User: What is the target, and where does the binder sit on it?

Expert: It is an OSK domain-containing protein from the firefly Photinus pyralis, possibly a single domain of it. The site spans a strand, neighbouring loops, and helices that mix hydrophobic and charged side chains. All structures and binding effects here are computed, and none is measured.

User: The target sequence is: MQEVHNPRRKKIFSQLAIGGQTISQLQKRVVRCRAAGYQYRLASEVFVMIGTNDVLRNTPYNSMKLSLLRLLATIKNQGVQNIRLCTILPIHRATGDQRDTLNKFNDFVRRVKDRRVVVVDVESFFSNPKYFERDGVHLNLDGLERLETIWFQQ

The starting design, a 70-residue minibinder, is: SLRFSTDFIASRRVDERDGVTVVEIPLGRRRPNDDAPRALLRRRDEDGERREEIYEERADGSRRLLRSRR

Modelled complex:
Amino acid sequence: MQEVHNPRRKKIFSQLAIGGQTISQLQKRVVRCRAAGYQYRLASEVFVMIGTNDVLRNTPYNSMKLSLLRLLATIKNQGVQNIRLCTILPIHRATGDQRDTLNKFNDFVRRVKDRRVVVVDVESFFSNPKYFERDGVHLNLDGLERLETIWFQQ
Amino acid sequence: SLRFSTDFIASRRVDERDGVTVVEIPLGRRRPNDDAPRALLRRRDEDGERREEIYEERADGSRRLLRSRR
């Protein structure tokens, strides 16, 4: 059907949704998506969860905040009407400094006020390490199922 | 390994036909052109029955069901 036979749309989404990227790297990919002649190719509604790798790289909170604001502006400039901005998940192997940065960043995410942004606070549903692979960062299948439940209620 | 990225931007895709509604949210791969499978979150509503599904999707579009629940 439609989903299988639209390789351009699938490639665009795959290129944008890449693990291991920082907020700034995602912003650059969103810009490149537009430059490829698909003015938007993002849907009118997107889910955004980003910042875990910034924390793991010890990026300062203030830098993460500014990068997130720039990313949101970039996404809006693509014509996206609804941004579902998620808090990032716990990092169960985080250092004390990384945990502090994560907490500050998620507090900022929760306080974002933008008429196109709806905040989806997922963090508290993942306090239990059982939802994570042994690396304390990636979700296992149970964690993915839990995330699915939260997102489809939005 | 079934390590799924949570650092991403994704869209809901909706398909409605013949009394069946399917909503999908594909998760990302590690990099562009990566042949590694990705997670696909999928909800199917048919005749008042809802199933929530998780697939492993390969680059060629083939899918393997990993979990299904009502």

Does changing binder Glu52 to Phe reduce binding to the target?

Expert: No, it increases predicted binding. Glu52, on the binder's fifth strand, lies near the target's Glu148, a like charge. Phe removes that pairing and rests against the target's Phe152. Both relief from repulsion and the aromatic contact plausibly help. This mutant becomes the parent, the design that further changes build on.

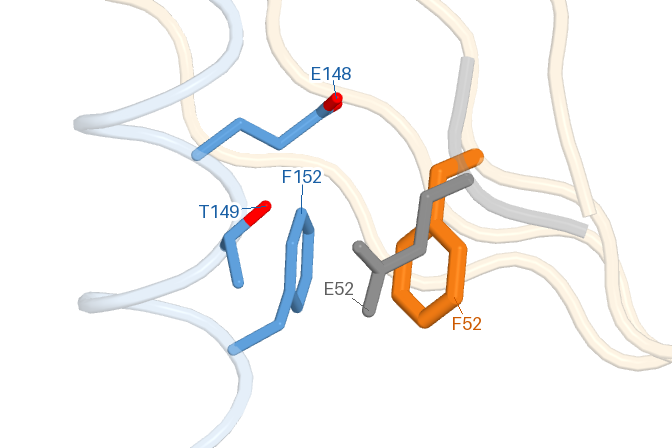
Binder Glu52 to Phe beside target Glu148, Thr149 and Phe152, with the old side chain gray, the new one orange and target residues blue. Throughout, dashed lines are the polar contacts of just the one model drawn; the text counts only contacts that most of the models share.

User: How would Ile9 to Trp with Arg67 to Tyr change the interaction?

Expert: It would weaken it greatly in the model. Ile9, on the first strand, fits among the target's Leu26, Leu42, Val46, Val48 and Ile75. Trp reaches Val30 but loses Val48 and Ile75, perhaps being too bulky. On the sixth strand, Tyr67 hydrogen-bonds to target Glu145 but gives up arginine's salt bridges to Asp142 and Glu145. The binder shifts, and either change could be responsible.

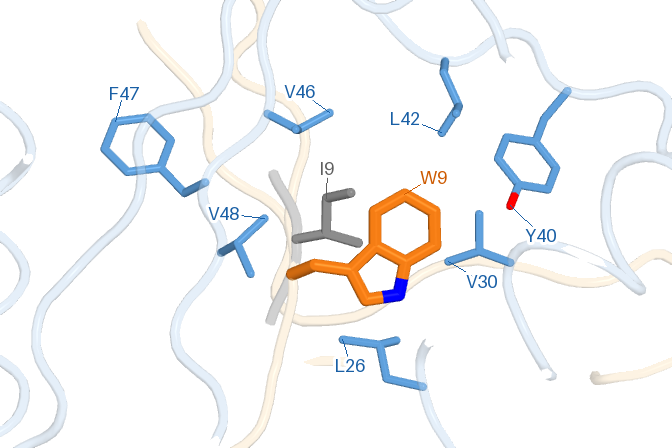
Binder Ile9 to Trp among target Leu26, Val30, Leu42, Val46 and Val48.

User: Does binding survive Ile54 to Leu and Arg67 to Met intact?

Expert: No, it is predicted to weaken sharply. Ile54, on the fifth strand, touches the target's Leu141, Leu144, Glu145 and Glu148, while Leu keeps only Leu144. Met67 still lies against target Glu145 but cannot form salt bridges. Poorer shape and lost charge pairing may both contribute.

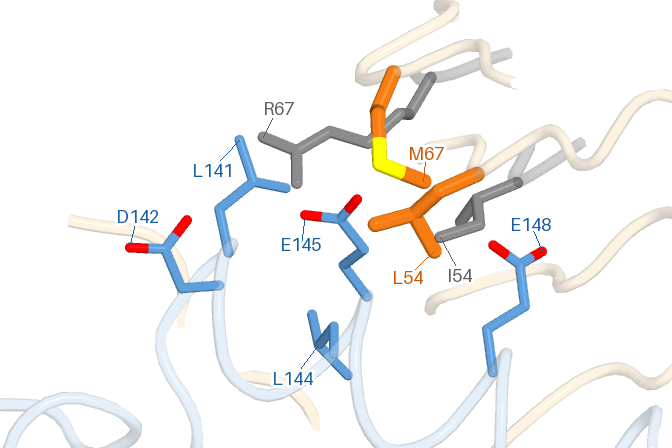
Binder Ile54 to Leu and Arg67 to Met with target Leu141, Asp142, Leu144, Glu145 and Glu148.

User: Would Ser1 to Gln and Leu2 to Ile likely compromise the binder's hold?

Expert: Unlikely; the predicted hold stays about the same. Both original residues, at the binder's N-terminus, only graze the target's Glu133. Gln1 makes fuller contact with it, while Ile2 brushes Glu133 and Leu139. This tip seems peripheral, and the parent stays.

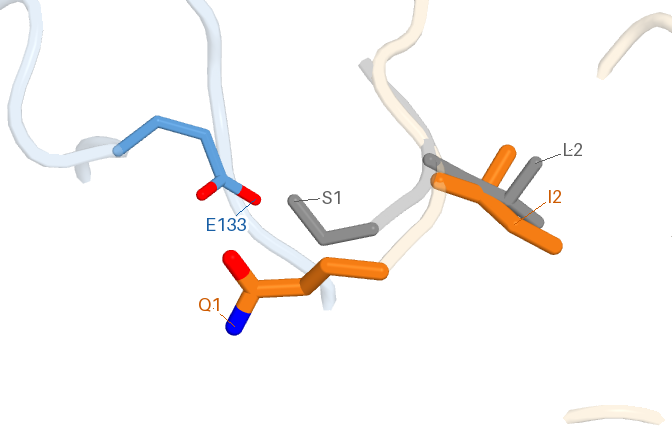
Binder Ser1 to Gln and Leu2 to Ile near target Glu133.

User: Do Val23 to Thr and Arg31 to Asp reduce binding?

Expert: No, the model has them increasing it. Thr23, on the third strand, keeps valine's contact with target Phe152. In a loop, Arg31 hardly reaches target Gly19, whereas Asp31 forms salt bridges with the target's Arg29 and Arg32 and touches Cys33. Putting an acid beside basic residues is the likelier explanation, though neither change is tested alone. Both enter the parent.

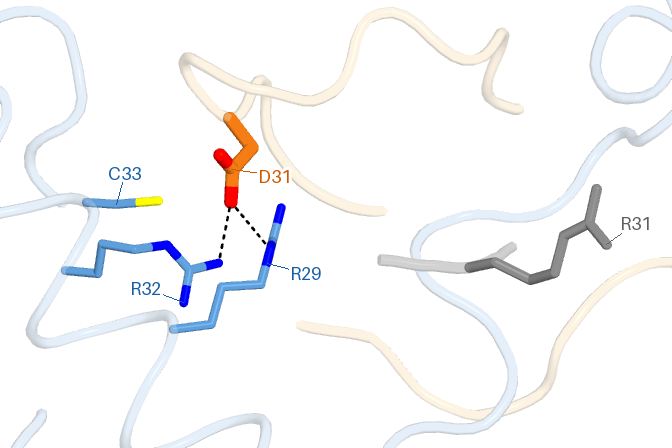
Binder Arg31 to Asp with target Arg29, Arg32 and Cys33, the old binder laid onto the new pose.

User: How would Arg3 to Val, Thr6 to Pro, Ser11 to Asp and Glu56 to Leu change the interaction?

Expert: They would strengthen it, by prediction. In the N-terminal loop, Val3 gives up a salt bridge to target Asp135, keeps His138 and adds Glu133. Pro6 trades the target's Leu89 and Leu139 for Thr52, Val137 and His138, and may stiffen the loop. Asp11 turns a glancing contact into a hydrogen bond with the backbone of target Ala43. Position 56 has no lasting contact either way.

Nearby, binder Asp7 gains a hydrogen bond to target Gln21, and binder Arg12 pairs backbones with target Glu45. No single change can claim the gain, and all four carry forward.

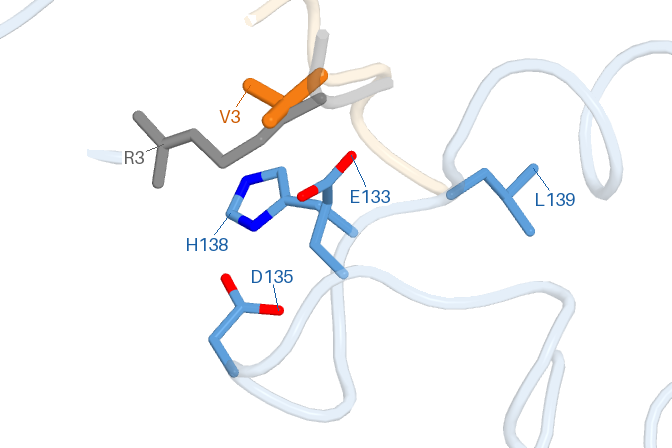
Binder Arg3 to Val with target Glu133, Asp135, His138 and Leu139.

User: Does binding survive Pro6 to Ser, Arg30 to Lys, Arg43 to Met and Glu53 to Ile intact?

Expert: No, predicted binding falls steeply. Ser6 loses proline's snug contacts with the target's Thr52, Val137 and His138. Met43, on the fourth strand, still touches target Phe152 but cannot hydrogen-bond to its backbone as Arg does. Positions 30 and 53 are marginal before and after. The binder moves and its Phe4 leaves target Leu139, so a loosened N-terminal loop is one possible cause.

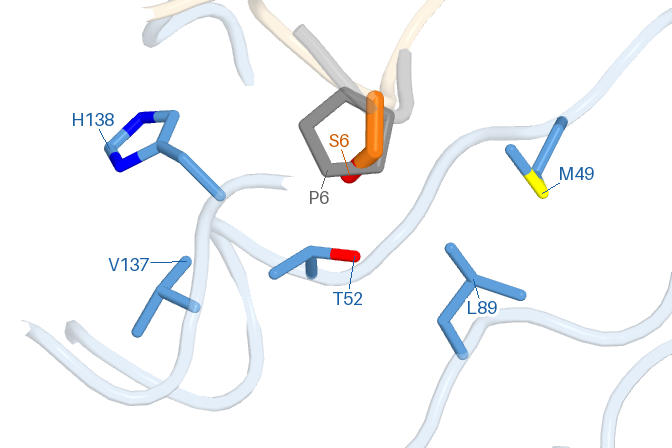
Binder Pro6 to Ser with target Met49, Thr52, Leu89, Val137 and His138.

User: Would Asn33 to Asp and Asp45 to Glu likely compromise the hold?

Expert: Unlikely; the modelled hold is about the same. Neither loop position 33 nor strand position 45 touches the target consistently, before or after. Some contacts elsewhere drop out, including binder Asp34's salt bridge to target Arg29, with no evident cost. The parent stays.

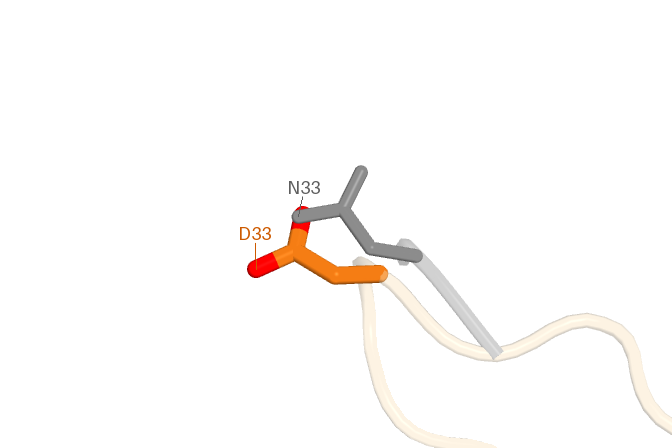
Binder Asn33 to Asp, with no target residue close enough to draw.

User: Does Phe52 to Ile reduce binding?

Expert: Yes, it reduces predicted binding. Ile still touches target Phe152 and adds Glu148, but binder Ile54 loses its own contact with Glu148. Since Ile is also uncharged, removing the original acid seems to be only part of phenylalanine's advantage. A flat ring probably suits target Phe152 better than a branched chain.

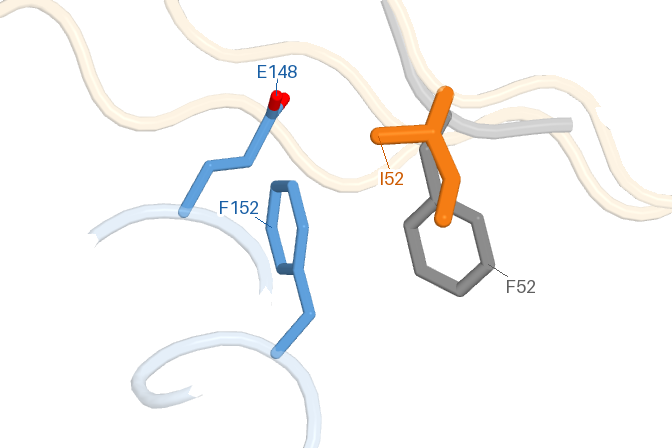
Binder Phe52 to Ile beside target Glu148 and Phe152.

User: How would Phe8 to Leu, Arg12 to Glu, Arg29 to Pro and Asp31 to Met change the interaction?

Expert: They would severely weaken the predicted interaction, and the binder repositions. Phe8 pairs backbones with target Met49 and nestles against Leu147 and Trp151; Leu8 has no stable contact. Nor does Glu12, which puts an acid where Arg forms a salt bridge with target Glu45. Pro29 loses hydrogen bonds to the backbones of target Tyr40 and Arg41, and Met31 loses the salt bridge to target Arg29. With so much gone at once, the causes cannot be separated.

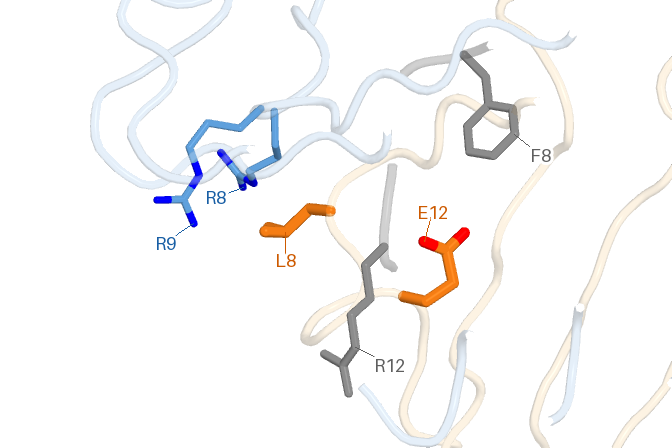
Binder Phe8 to Leu and Arg12 to Glu with target Arg8 and Arg9, the old binder laid onto the new pose.

User: Does binding survive binder Arg29 to Val intact?

Expert: No, it weakens in the model. This loop arginine reaches the backbones of target Tyr40 and Arg41 and lies against Leu42. Val keeps the backbone hydrogen bond to the target's own Arg29 and touches Cys33 and Tyr40, but has no polar side chain. Those missing bonds may matter, as may the loss of binder Asp7's bond to target Gln21.

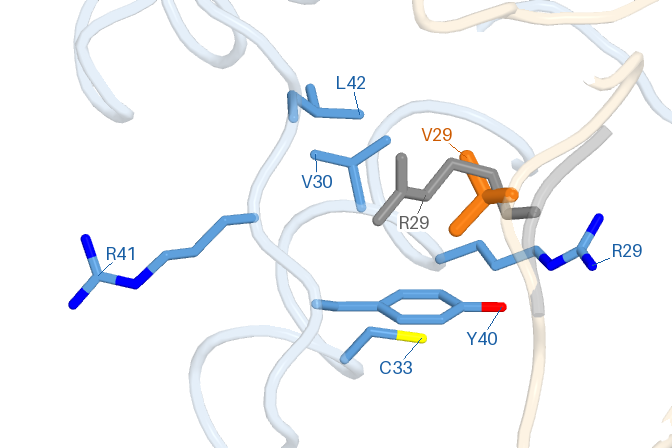
Binder Arg29 to Val with target Arg29, Cys33, Tyr40, Arg41 and Leu42.

User: Would Arg13 to Glu with Asn33 to Asp likely compromise the hold?

Expert: Yes, the predicted hold loosens. Arg13, on the second strand, only skims the target's Arg41 and Ala43, and Glu loses even that. Asp33 again makes no lasting contact. Binder Asp7 and Asp34 lose their links to target Gln21 and Arg29, respectively. Asp33 is tolerated in its earlier pairing, so position 13 is the likelier cause, though its own contacts explain little.

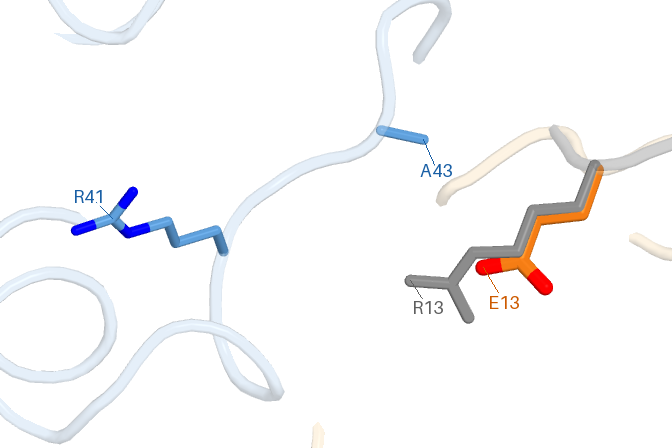
Binder Arg13 to Glu near target Arg41 and Ala43.

User: Do Pro6 to Trp, Asp7 to Ser, Ile25 to Val and Arg43 to Met reduce binding?

Expert: Yes, predicted binding drops a long way. Trp6 touches the target's His138 and Leu139 but leaves Thr52 and Val137. Ser7 still bonds to target Gln21 but loses Asn53. Val25 keeps isoleucine's contacts with target Phe47, Trp151 and Phe152, while Met43 again lacks the bond to Phe152's backbone. The binder shifts and its Phe4 unpairs from target Leu139, which suggests a disturbed loop without singling out one change.

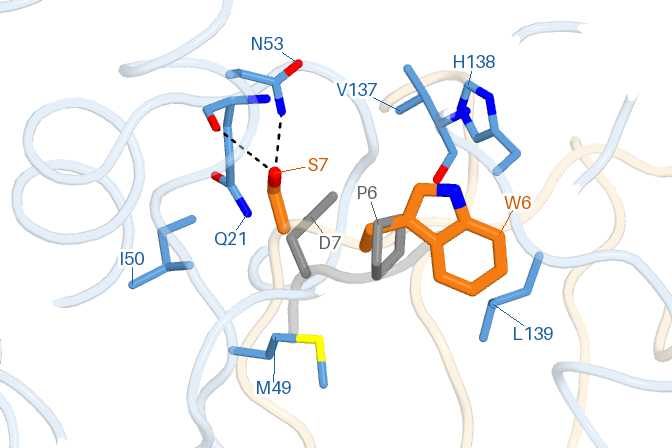
Binder Pro6 to Trp and Asp7 to Ser with target Gln21, Ile50, Asn53, Val137, His138 and Leu139.

User: How would Ala10 to Trp change the interaction?

Expert: It would weaken it markedly in the model. Ala10, on the first strand, pairs backbones with target Phe47. Trp keeps that bond and adds contacts with Phe47 and Trp151, but the binder is displaced: its Val3 leaves target Glu133, and its Phe4 leaves Leu139 and Asn140. The large ring probably has no room in the original arrangement, so a local gain costs contacts farther away.

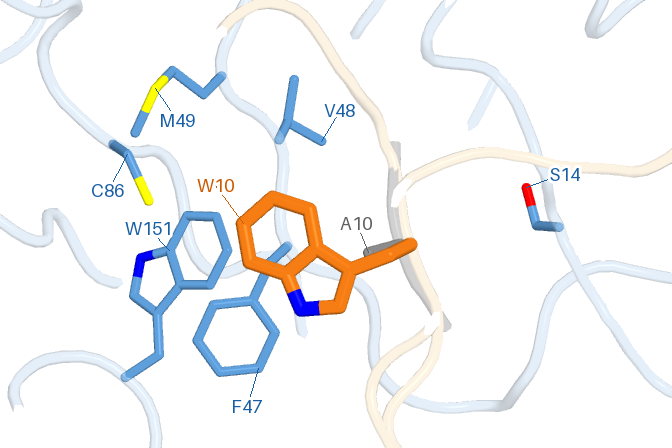
Binder Ala10 to Trp with target Phe47, Val48, Met49 and Trp151.

User: Does binding survive Arg13 to Thr intact?

Expert: No, it is predicted to weaken. Thr loses arginine's faint contacts with target Arg41 and Ala43. Elsewhere, binder Asp7 swaps target Gln21 for Thr52, and binder Ile9 and Pro32 lose target Val30 and Ala36, respectively. Neutral Thr and the earlier acidic mutant both fare worse, suggesting that Arg itself is useful, though the contacts do not show why.

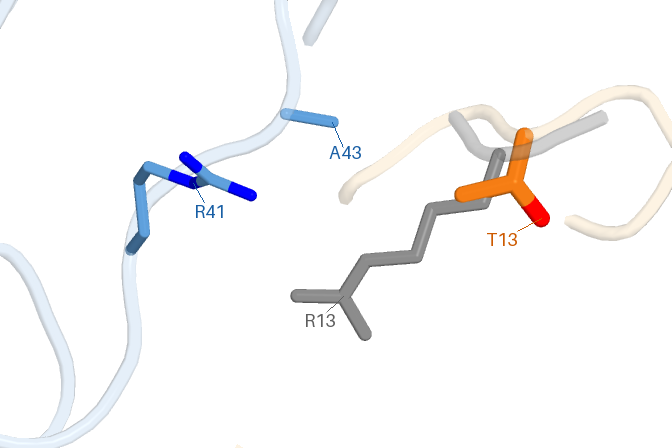
Binder Arg13 to Thr near target Arg41 and Ala43.

User: Would binder Arg29 to Val together with Asp45 to Glu likely compromise the hold?

Expert: Unlikely; the computed hold stays about level with the parent's. Val29 again trades arginine's hydrogen bonds for contact with target Cys33 and Tyr40, and Glu45 makes no consistent contact. The contacts do not explain why this pair is tolerated when Val29 alone weakens predicted binding, so the case for Arg here is tentative. The parent stays.

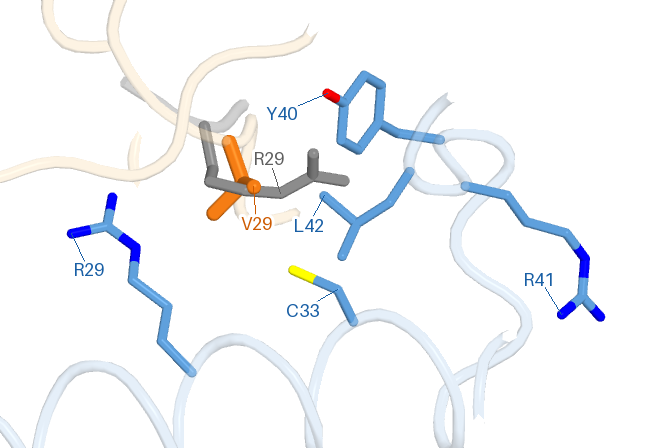
Binder Arg29 to Val with target Arg29, Cys33, Tyr40, Arg41 and Leu42.

User: Do Arg12 to Glu, Ala39 to Asn, Arg42 to Asn and Arg67 to Gln reduce binding?

Expert: Yes, drastically by prediction, and the mutant cannot be placed reliably on the target. In the parent, Arg12 pairs with target Glu45, and Arg67 with Asp142 and Glu145. Arg42 bonds through its backbone to target Glu148, and Ala39 grazes Leu144. Removing positive charges that face acids is a plausible cause, but there are no trustworthy new contacts to check.

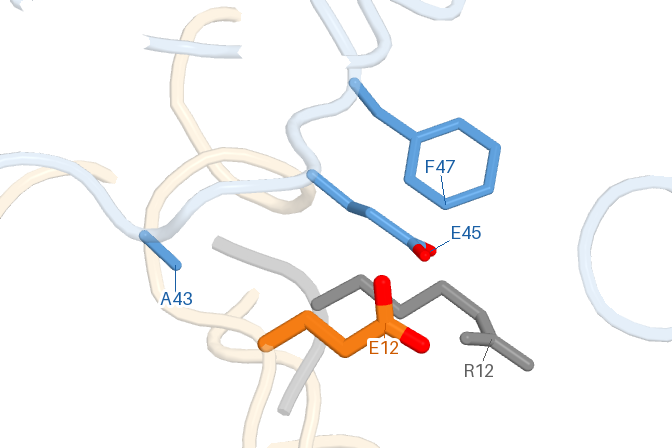
Binder Arg12 to Glu with target Ala43, Glu45 and Phe47, the mutant laid onto the parent's pose.

User: How would Asp7 to Pro and Arg30 to Lys change the interaction?

Expert: They would weaken it greatly in the model. Asp7, just before the first strand, hydrogen-bonds to the target's Gln21 and Asn53 and touches Ile50. Pro can make neither bond, restricts the backbone and merely brushes target Phe47. Lys30 loses only faint contacts with target Cys33 and Tyr40. The binder moves and its Phe4 leaves target Leu139 and Asn140. Pro7 is the likelier cause, though it is not tested alone.

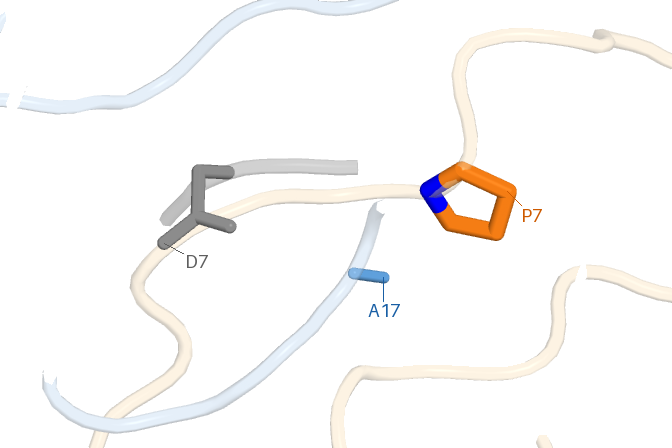
Binder Asp7 to Pro with target Ala17, the old binder laid onto the new pose.

User: Does binding survive Leu41 to Tyr and Arg43 to Leu intact?

Expert: Yes, predicted binding is essentially intact. On the fourth strand, Tyr41 keeps leucine's contacts with target Leu144, Glu148, Trp151 and Phe152, adds Leu147, and hydrogen-bonds to the backbones of Leu144 and Glu148. Leu43 stays against target Phe152 without arginine's hydrogen bond, and binder Arg42 loses its bond to target Glu148. Gains and losses may cancel, and the parent stays.

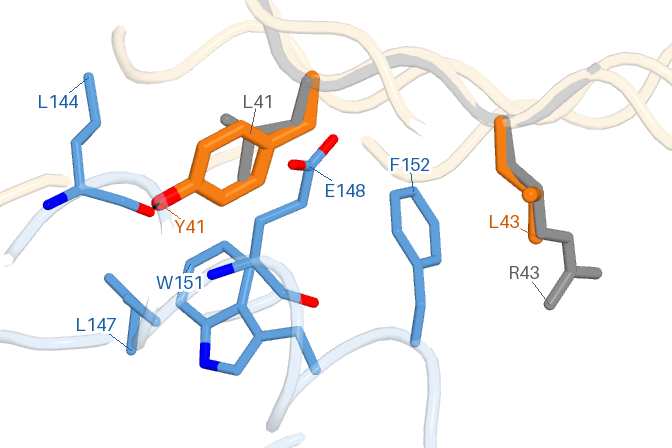
Binder Leu41 to Tyr and Arg43 to Leu with target Leu144, Leu147, Glu148, Trp151 and Phe152.

User: Which design is best overall?

Expert: The current parent, which carries Arg3 to Val, Thr6 to Pro, Ser11 to Asp, Val23 to Thr, Arg31 to Asp, Glu52 to Phe and Glu56 to Leu. It is predicted to bind far better than the start, with a confidently modelled interface.

Its sequence is: SLVFSPDFIADRRVDERDGVTVTEIPLGRRDPNDDAPRALLRRRDEDGERRFEIYLERADGSRRLLRSRR

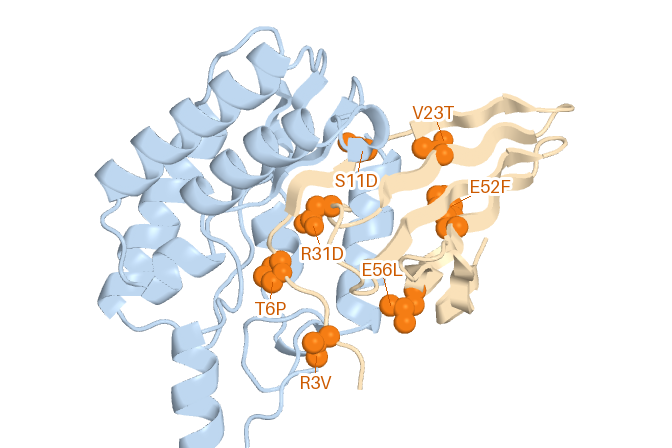
The final complex, with the target pale blue, the binder pale orange and side chains that differ from the start as orange spheres.

User: What does this target want from a binder?

Expert: The predictions favor a binder strand paired with the target's Glu45, Phe47 and Met49. Along it, binder Phe8 and Ile9 fill hydrophobic surfaces, and position 10 stays small. Ahead of it, Phe4, Pro6 and Asp7 seat the loop, with Asp7 offering hydrogen bonds to target Gln21 and Asn53.

Against the target helix bearing Trp151 and Phe152, they favor hydrophobic binder residues: Ile25, Leu or possibly Tyr at 41, Ile54 and an aromatic ring at 52. They also favor matched charges, with binder Arg12 facing target Glu45, Arg67 and Arg69 facing the acids from Asp142 to Glu148, and Asp31 facing target Arg29. Binder Arg13 appears worth keeping, as does Arg29, less certainly.

The clearest things to avoid are Trp at binder position 10, Glu or Ile at 52, and Thr at 13. Evidence from combined changes also weighs against bulk at 9, proline at 7, replacing Pro6, and removing the positive charge at 12 or 67.